Side-chain swaps in a minibinder for very short patch repair endonuclease

Target, bacterial very short patch repair endonuclease: MDVHDKKTRSFNMSQIKSSGTKPEKTVRSLCHKLGLRFRLNRTIHGTKPDLVLVSRKLAVFVHGCFWHSHNCKFGNVYPKTNAIFWAEKRQRTLERDFQNIKNLEENSWSALVIWECDLKDLDKTQKIILDKISTLF

Starting binder, 70 residues: QVSPEVLAELLEIAEEGKEDGDSADALFKIFEVLEENGHEDVAADYLSYFALYLENLISFEEVKEEAAKA

Predicted complex (target, then binder):
Amino acid sequence: MDVHDKKTRSFNMSQIKSSGTKPEKTVRSLCHKLGLRFRLNRTIHGTKPDLVLVSRKLAVFVHGCFWHSHNCKFGNVYPKTNAIFWAEKRQRTLERDFQNIKNLEENSWSALVIWECDLKDLDKTQKIILDKISTLF
Amino acid sequence: QVSPEVLAELLEIAEEGKEDGDSADALFKIFEVLEENGHEDVAADYLSYFALYLENLISFEEVKEEAAKA
Repeated sequence: MDVHDKKTRSFNMSQIKSSGTKPEKTVRSLCHKLGLRFRLNRTIHGTKPDLVLVSRKLAVFVHGCFWHSHNCKFGNVYPKTNAIFWAEKRQRTLERDFQNIKNLEENSWSALVIWECDLKDLDKTQKIILDKISTLF
Repeated sequence: QVSPEVLAELLEIAEEGKEDGDSADALFKIFEVLEENGHEDVAADYLSYFALYLENLISFEEVKEEAAKA
């Protein structure tokens, strides 16, 4: 039996699960507890949100703080090794993030970004979601 | 300088993150372990090597070797 084949199949299944990662599942669970209806795997005006509240035209993005350059301890980490590679990769992500929000807002949709570091505090995350929804009425 | 015990924990987190396809969460957990163990000042280089591994740009042996040098 080739153990390598099992690891390869597990790896492929893990990549399929990337659309439902732990941070994204946490946000889904929280939205469910709040009684909010949401859809997954939707493309909205060229953006691919992690979930959408269709009735409220709200696209929700769950961002890793390092990759999306959040202004927090983790997002303000600047690797010295391969610094140009990381700076360019993170800058392109930041530009894409900006364009996504612009595309949504130009088409009467709203965007909510939930940062991974904030998911450590579910009460805070709940307030972030509810506060955003309150502005959309 | 991280202890062998901390390094082993970082490597385990990275391997699980790659297997689960959750690179962002793995890097976040690695950062938390480094911070909790007083290594915030060197975290950037560790994160660079682990991010390269999680992006399939270097092998597990390469990240293990580079992380041990720090």

The binder's second and third helices face a nonpolar target surface that includes Trp67, Phe74, Val77, Pro79, Phe85 and Trp86, with charged Lys22, Lys73, Glu116 and Lys120 nearby. Every structure and binding outcome here is computed, not measured. Each candidate carries swaps in the parent sequence, the best binder so far, and is dropped unless it improves on it.

1. Problem: Binder Lys29 lies near the like-charged target Lys22, and Asn56 has no stable contact. Is p.Lys29Gln/p.Asn56Phe predicted to damage the interface? Solution: Yes, binding is predicted to suffer. No reliable pose emerges, so any benefit from easing the repulsion cannot be seen.

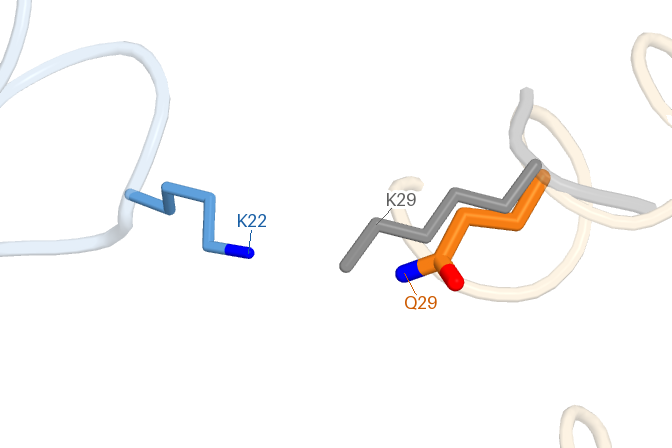
The p.Lys29Gln swap near target Lys22, overlaid on the parent's pose, with the old side chain gray, the new orange and the target blue. Only one of the repeated predictions is pictured each time, with dashes for its possible hydrogen bonds; some don't hold up in repeat predictions, and the text doesn't count them.

2. Problem: Binder Phe28 rests against target Phe74, Glu116, Cys117 and Lys120, and Glu55 against target Trp67. Does p.Phe28Gly/p.Glu55Ala bind less well in the model? Solution: Yes, less well, with an uncertain pose. Both swaps remove packing surface, and glycine may also loosen the helix.

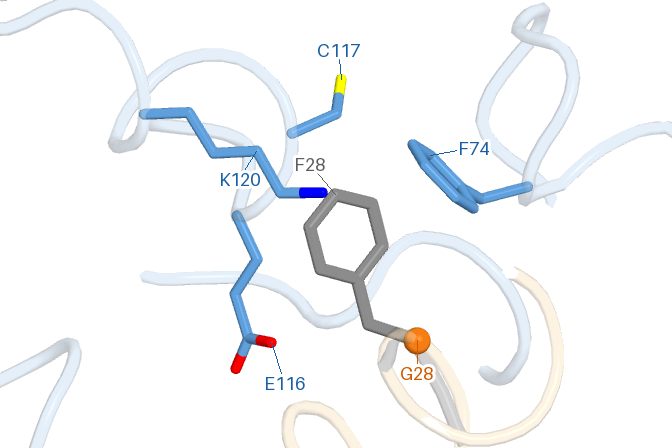
The p.Phe28Gly swap with target Phe74, Glu116, Cys117 and Lys120.

3. Problem: Binder Ser23 grazes target Trp67, while Asn56 has no regular partner. Is p.Ser23Asp/p.Asn56Phe expected to bind less well than the parent sequence? Solution: Yes, much weaker binding is predicted, and no dependable pose shows why. Phe56 is shared with candidate 1, making it suspect, but it is never tested alone.

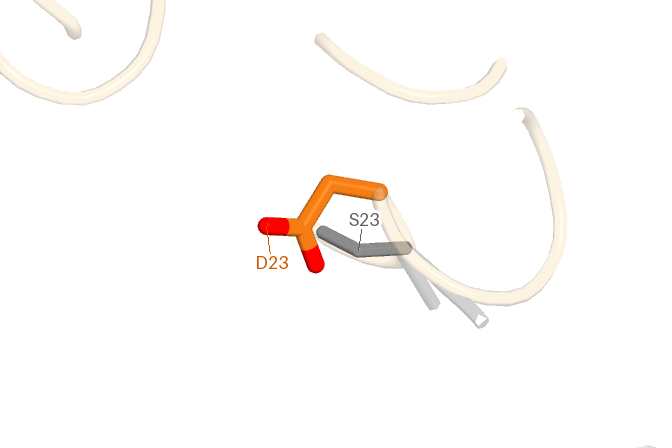
The p.Ser23Asp swap on the parent's pose, with no target residue close enough to draw.

4. Problem: Binder Ala24 brushes target Gly64, Trp67 and Glu116, and Ala44 brushes target Val77, Tyr78 and Pro79. Is the predicted effect of p.Ala24Ser/p.Ala44Ser enhancing, neutral or detrimental? Solution: Enhancing, and both swaps are kept. Ser24 hydrogen-bonds to target Trp67 and Glu116, while Ser44 stays marginal. A small hydroxyl reaching two polar partners is the likelier explanation.

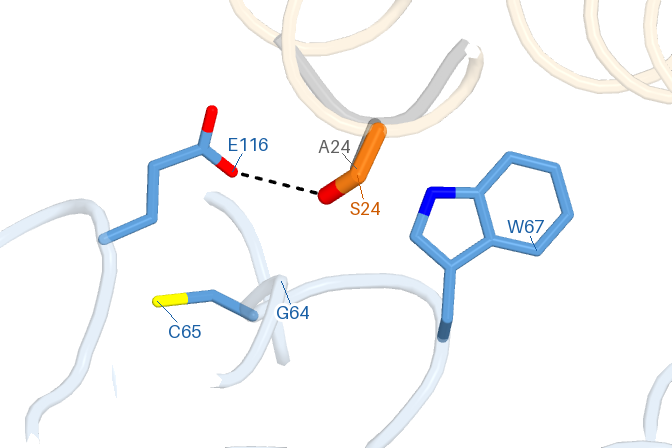
The p.Ala24Ser swap with target Gly64, Cys65, Trp67 and Glu116.

5. Problem: Binder Asp22 contacts target Thr21 and Lys22, and Asp25 meets target Lys22 and Pro23 near the like-charged Glu116. In helix 3, Ser48 hydrogen-bonds to target Trp86 and the Thr81 backbone, and Leu52 covers target Phe85 and Trp86. Would predictions prefer p.Asp22Gln/p.Asp25Trp/p.Ser48Asn/p.Leu52Met to the parent sequence? Solution: Yes, and all four carry forward. On the target, Trp25 packs against Pro23 and Glu116, Asn48 bonds to Asn82 and Trp86, Gln22 touches Lys22, and Met52 retains Trp86. Relieved repulsion and an amide that can both donate and accept hydrogen bonds may each contribute.

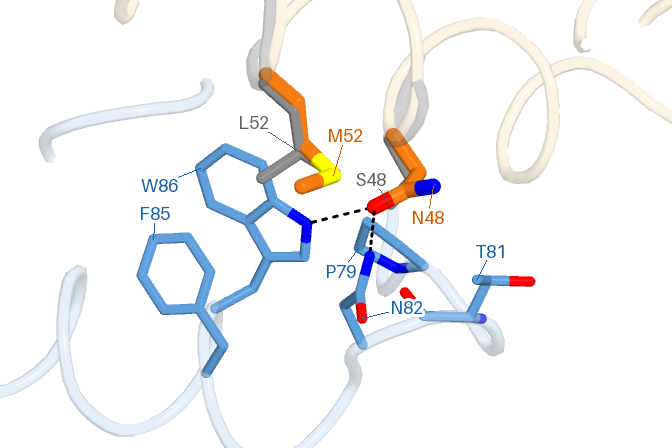
The p.Ser48Asn/p.Leu52Met swaps with target Pro79, Thr81, Asn82, Phe85 and Trp86.

6. Problem: Binder Glu35 forms a salt bridge with target Lys73, and loop residue Leu57 leans on target Phe85. What does p.Glu35Phe/p.Leu57Asp do to predicted affinity? Solution: It lowers it. Phe35 trades the bridge for packing on target Lys73 and Phe74, while Asp57 scarcely reaches Phe85. A carboxylate is probably a poor partner for that ring.

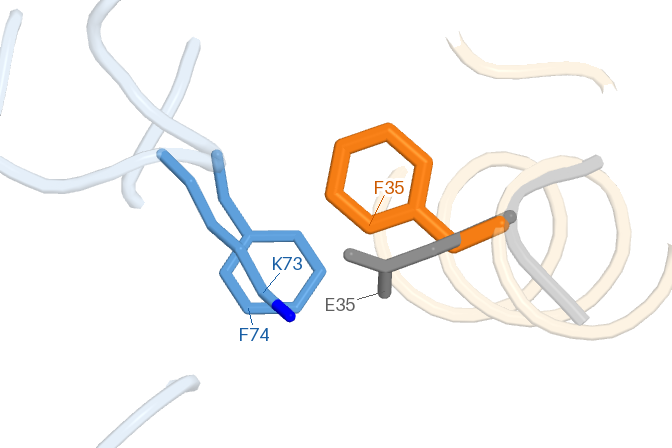
The p.Glu35Phe swap with target Lys73 and Phe74.

7. Problem: Binder Leu27 and Leu47 both touch target Phe74, among other nonpolar residues. Binder Glu32 and Glu55 form salt bridges to target Lys120 and Lys89, respectively, and Glu55 also meets target Trp67. Is p.Leu27Ile/p.Glu32Asp/p.Leu47Ile/p.Glu55Gly expected to harm the interface? Solution: Yes, modelled binding suffers badly. The pose shifts, both isoleucines miss Phe74, and Gly55 loses its partners, although Asp32 keeps its bridge. The losses may add up.

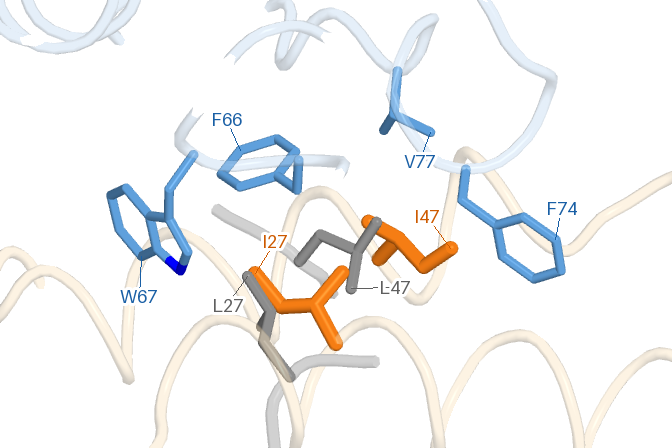
The p.Leu27Ile/p.Leu47Ile swaps with target Phe66, Trp67, Phe74 and Val77.

8. Problem: Binder Phe31 spans target Lys73, Phe74 and Val77, and Asn48 bonds to target Asn82 and Trp86. Is p.Phe31Leu/p.Asn48Ser predicted to bind less well than the parent sequence? Solution: Yes, less well. Leu31 retains only Phe74, and Ser48 exchanges both bonds for one to the target's Thr81 backbone. Both smaller side chains seem to lack reach.

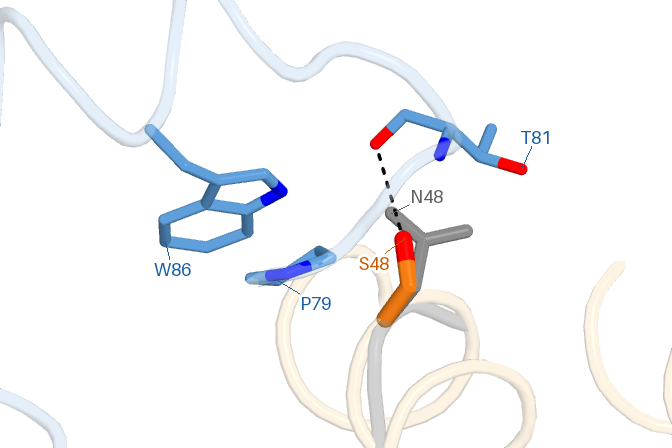
The p.Asn48Ser swap with target Pro79, Thr81 and Trp86, the parent overlaid on the new pose.

9. Problem: Binder Leu27 nestles against target Phe66, Trp67 and Phe74, whereas Tyr49 skims target Thr81. Is p.Leu27Gln/p.Tyr49Arg expected to weaken binding? Solution: Yes, far weaker binding is predicted, with no trustworthy pose. Burying a polar amide among aromatic rings is plausibly costly, though Arg49 could share the blame.

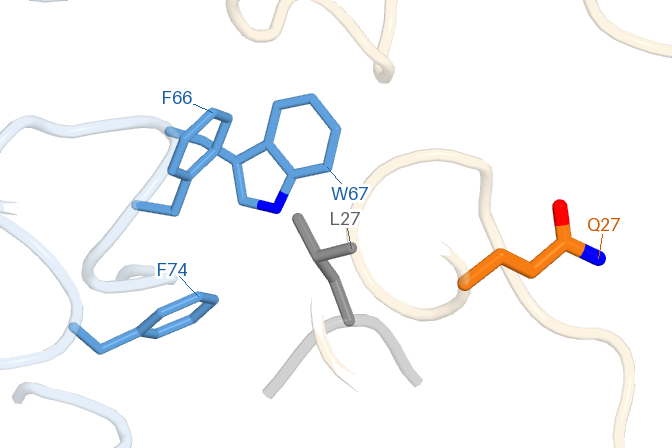
The p.Leu27Gln swap on the parent's pose, with target Phe66, Trp67 and Phe74.

10. Problem: Binder Ser44 lightly touches the target loop from Val77 to Lys80, and Leu47 sits on target Phe74 and Val77. How would you classify the modelled effect of p.Ser44Ala/p.Leu47Ile? Solution: Enhancing, so both stay. Ile47 meets target Phe66 and Val77, and binder Phe28 regains target Glu116. Ala44 remains marginal but may steady the helix. Evidently Ile47, also in candidate 7, can be accommodated.

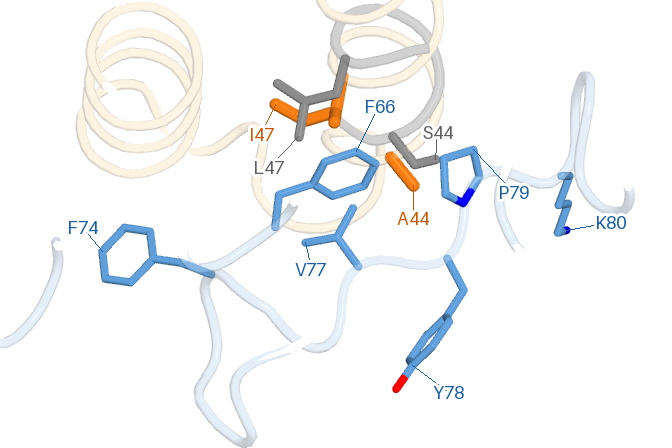
The p.Ser44Ala/p.Leu47Ile swaps with target Phe66, Phe74 and Val77 through Lys80.

11. Problem: Binder Glu35 pairs with target Lys73, and Ile47 contacts target Phe66 and Val77. Would the model favor p.Glu35Phe/p.Ile47Ala over the parent sequence? Solution: Yes, and it becomes the parent. Phe35 lies against target Lys73 and Phe74, Ala47 meets target Pro79, and binder Ala44 gains a backbone-to-backbone hydrogen bond with target Lys80. Less bulk at 47 may let the loop approach. The result also casts suspicion on Asp57 in candidate 6.

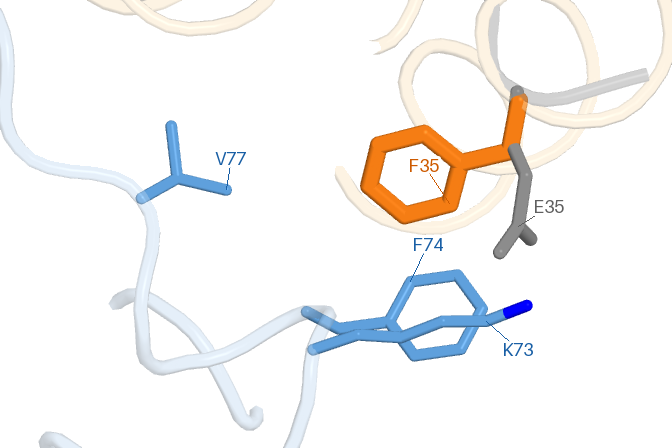
The p.Glu35Phe swap with target Lys73, Phe74 and Val77, the parent overlaid on the new pose.

12. Problem: Binder Asp20 has no lasting contact, and Ala51 sits against target Trp67 and Trp86. How does p.Asp20His/p.Ala51Ile affect computed affinity? Solution: It lowers it. His20 grazes target Lys22 and Ile51 adds target Phe66, but binder Ser24 and Leu27 lose Trp67. Isoleucine's branch near the backbone may fit awkwardly, or His20 may be responsible.

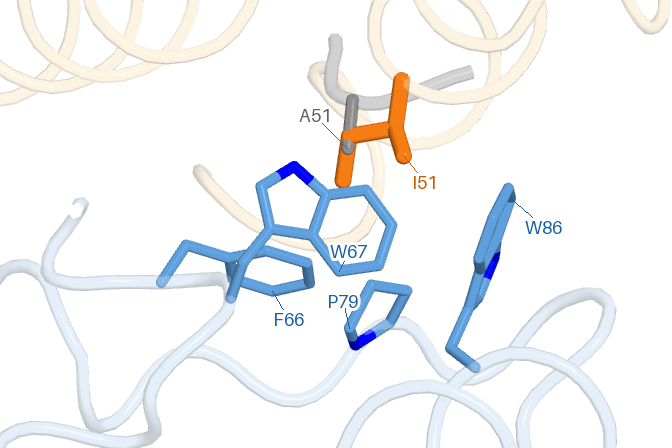
The p.Ala51Ile swap with target Phe66, Trp67, Pro79 and Trp86.

13. Problem: Binder Trp25 covers target Pro23 and Glu116, and Leu27 touches target Phe66 and Trp67. Does p.Trp25Met/p.Leu27Tyr damage the predicted interface? Solution: Yes, severely, and the pose becomes uncertain. Methionine lacks the broad ring, and tyrosine may overfill a space suited to leucine.

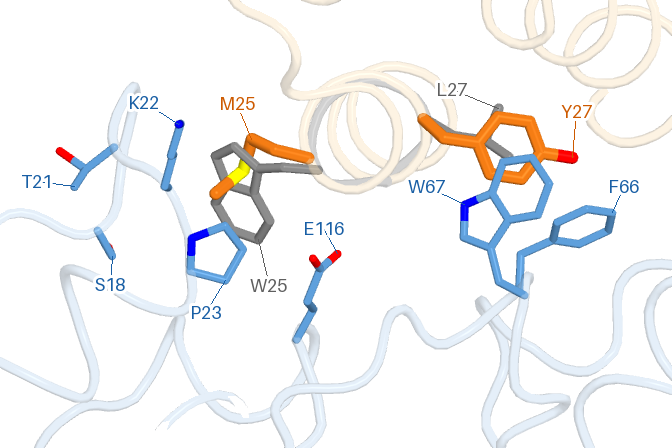
The p.Trp25Met/p.Leu27Tyr swaps with target residues including Pro23, Phe66, Trp67 and Glu116.

14. Problem: Binder Gln22 skims target Gly20 through Glu24, and Asn48 hydrogen-bonds to target Asn82 and Trp86. Should p.Gln22Asp/p.Asn48His bind less well, according to the model? Solution: Yes, less well. Asp22 rests on target Lys22, and His48 keeps only the bond to Trp86. As with serine, losing the Asn82 bond is a plausible cause.

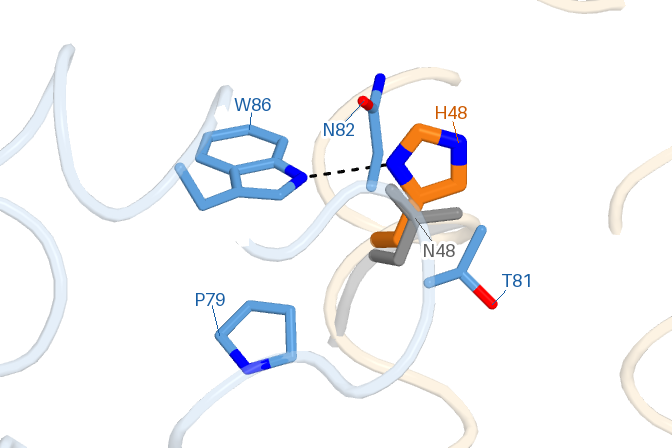
The p.Asn48His swap with target Pro79, Thr81, Asn82 and Trp86.

15. Problem: Binder Phe31 packs against target Phe66, Phe74 and Val77, and Asp45 against target Lys80. Binder Tyr49 grazes target Thr81, and Glu19 has no steady partner. Is p.Glu19Ala/p.Phe31Tyr/p.Asp45Glu/p.Tyr49Ser expected to bind the target less well? Solution: Yes, far weaker binding is predicted, without a reliable pose. A hydroxyl in the greasy pocket around 31 could hurt, but four swaps obscure the cause.

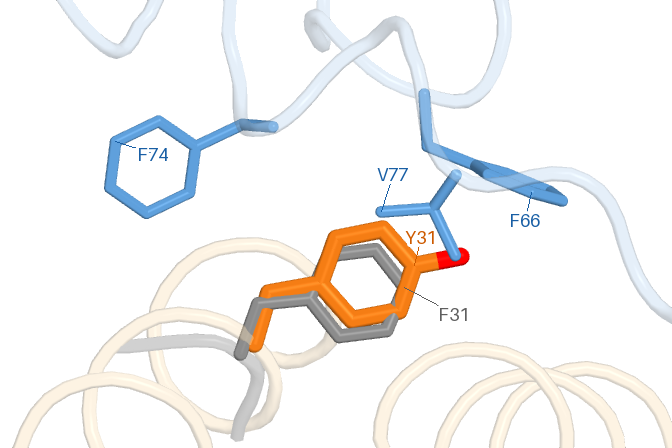
The p.Phe31Tyr swap on the parent's pose, with target Phe66, Phe74 and Val77.

16. Problem: Binder Ala43 touches target Val77, Ala51 touches target Trp67 and Trp86, and His39 and Ala68 have no stable contacts. Is p.His39Tyr/p.Ala43Val/p.Ala51Leu/p.Ala68Glu enhancing, neutral or detrimental in the prediction? Solution: Enhancing, and all four are retained. Val43 keeps Val77, Leu51 adds target Phe66, and Tyr39 and Glu68 stay unengaged. Binder Ser24 and Leu27 lose Trp67 just as with Ile51, so contacts do not explain the opposite outcomes. Leucine's better fit to a helix, or the accompanying swaps, might.

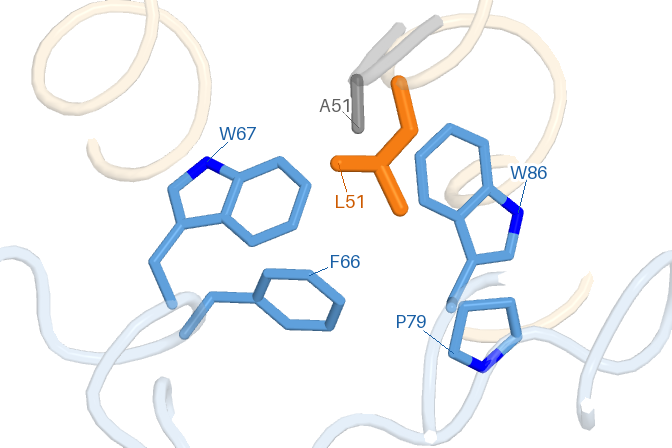
The p.Ala51Leu swap with target Phe66, Trp67, Pro79 and Trp86.

17. Problem: Binder Asp20 has no consistent partner, and Val43 rests on target Val77. Would p.Asp20Tyr/p.Val43Phe be the predicted preference for engaging the target? Solution: No, the parent sequence is strongly preferred, and the candidate has no dependable pose. Phe43 may crowd the loop, although both replacements of Asp20 also accompany predicted losses.

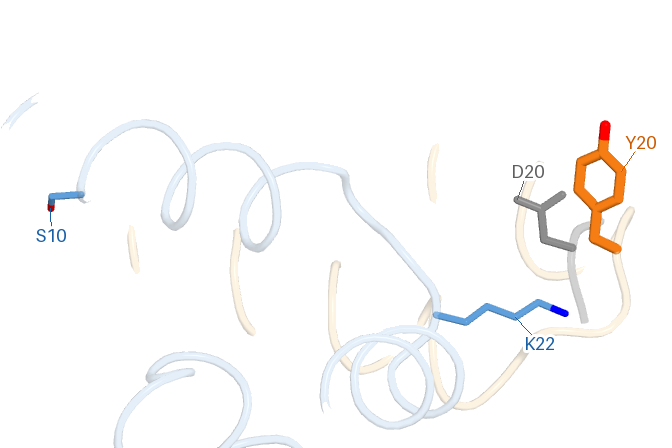
The p.Asp20Tyr swap with target Ser10 and Lys22.

18. Problem: Binder Ala47 meets target Pro79, and Asn48 bonds to target Asn82 and Trp86. What does p.Ala47Trp/p.Asn48Ala do to modelled affinity? Solution: It lowers it sharply, leaving the pose unresolved. Tryptophan probably overfills the space beside the loop, and alanine cannot make the amide's hydrogen bonds.

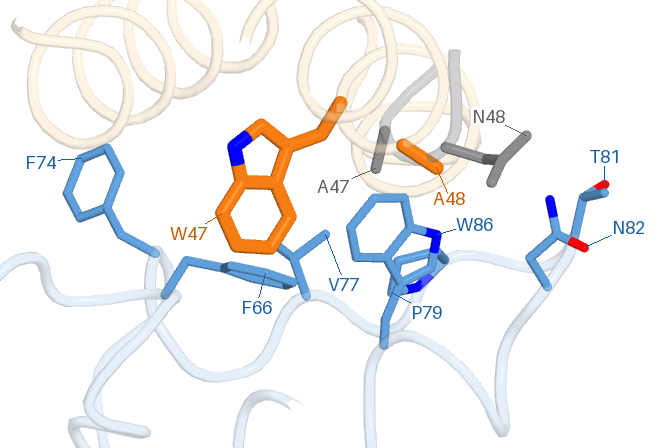
The p.Ala47Trp/p.Asn48Ala swaps on the parent's pose, with target residues including Phe66, Pro79, Asn82 and Trp86.

The best design is candidate 16, predicted to bind far better than the start and with a confidently modelled interface: QVSPEVLAELLEIAEEGKEDGQSSWALFKIFEVLFENGYEDVVADYANYFLMYLENLISFEEVKEEAEKA

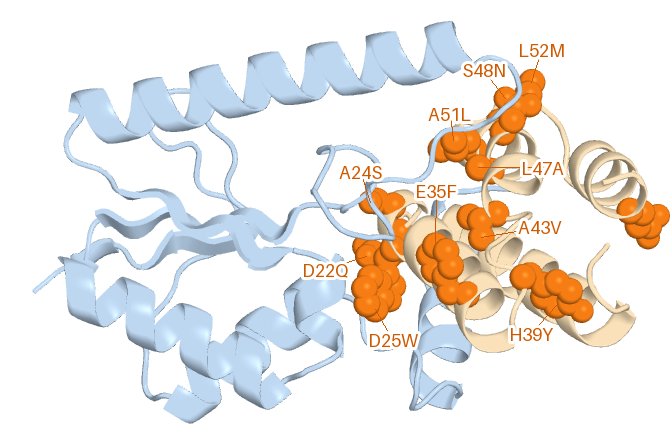
The final complex, target pale blue and binder pale orange, with side chains changed from the start as orange spheres.

For this target, the predictions favor a nonpolar core. Binder Leu27, Phe28, Phe31 and Phe35 cover the patch around target Phe66 and Phe74, with Trp25 on target Pro23. Binder Leu51, Met52, Glu55 and Leu57 cover target Trp67, Phe85 and Trp86. Beside the target's Val77 to Lys80 loop, compact residues suit binder positions 43, 44 and 47.

The favored polar links run from binder Asn48 to target Asn82 and Trp86, from binder Ser24 to target Glu116, and from binder Glu32 and Asp45 to target Lys120 and Lys80, respectively.

The predictions discourage replacing binder Leu27, Phe31 or Asn48, glycine at 28 or 55, large rings at 43 or 47, and acids at 25 or 57. Because every candidate combines swaps, each of these single-position preferences remains an inference.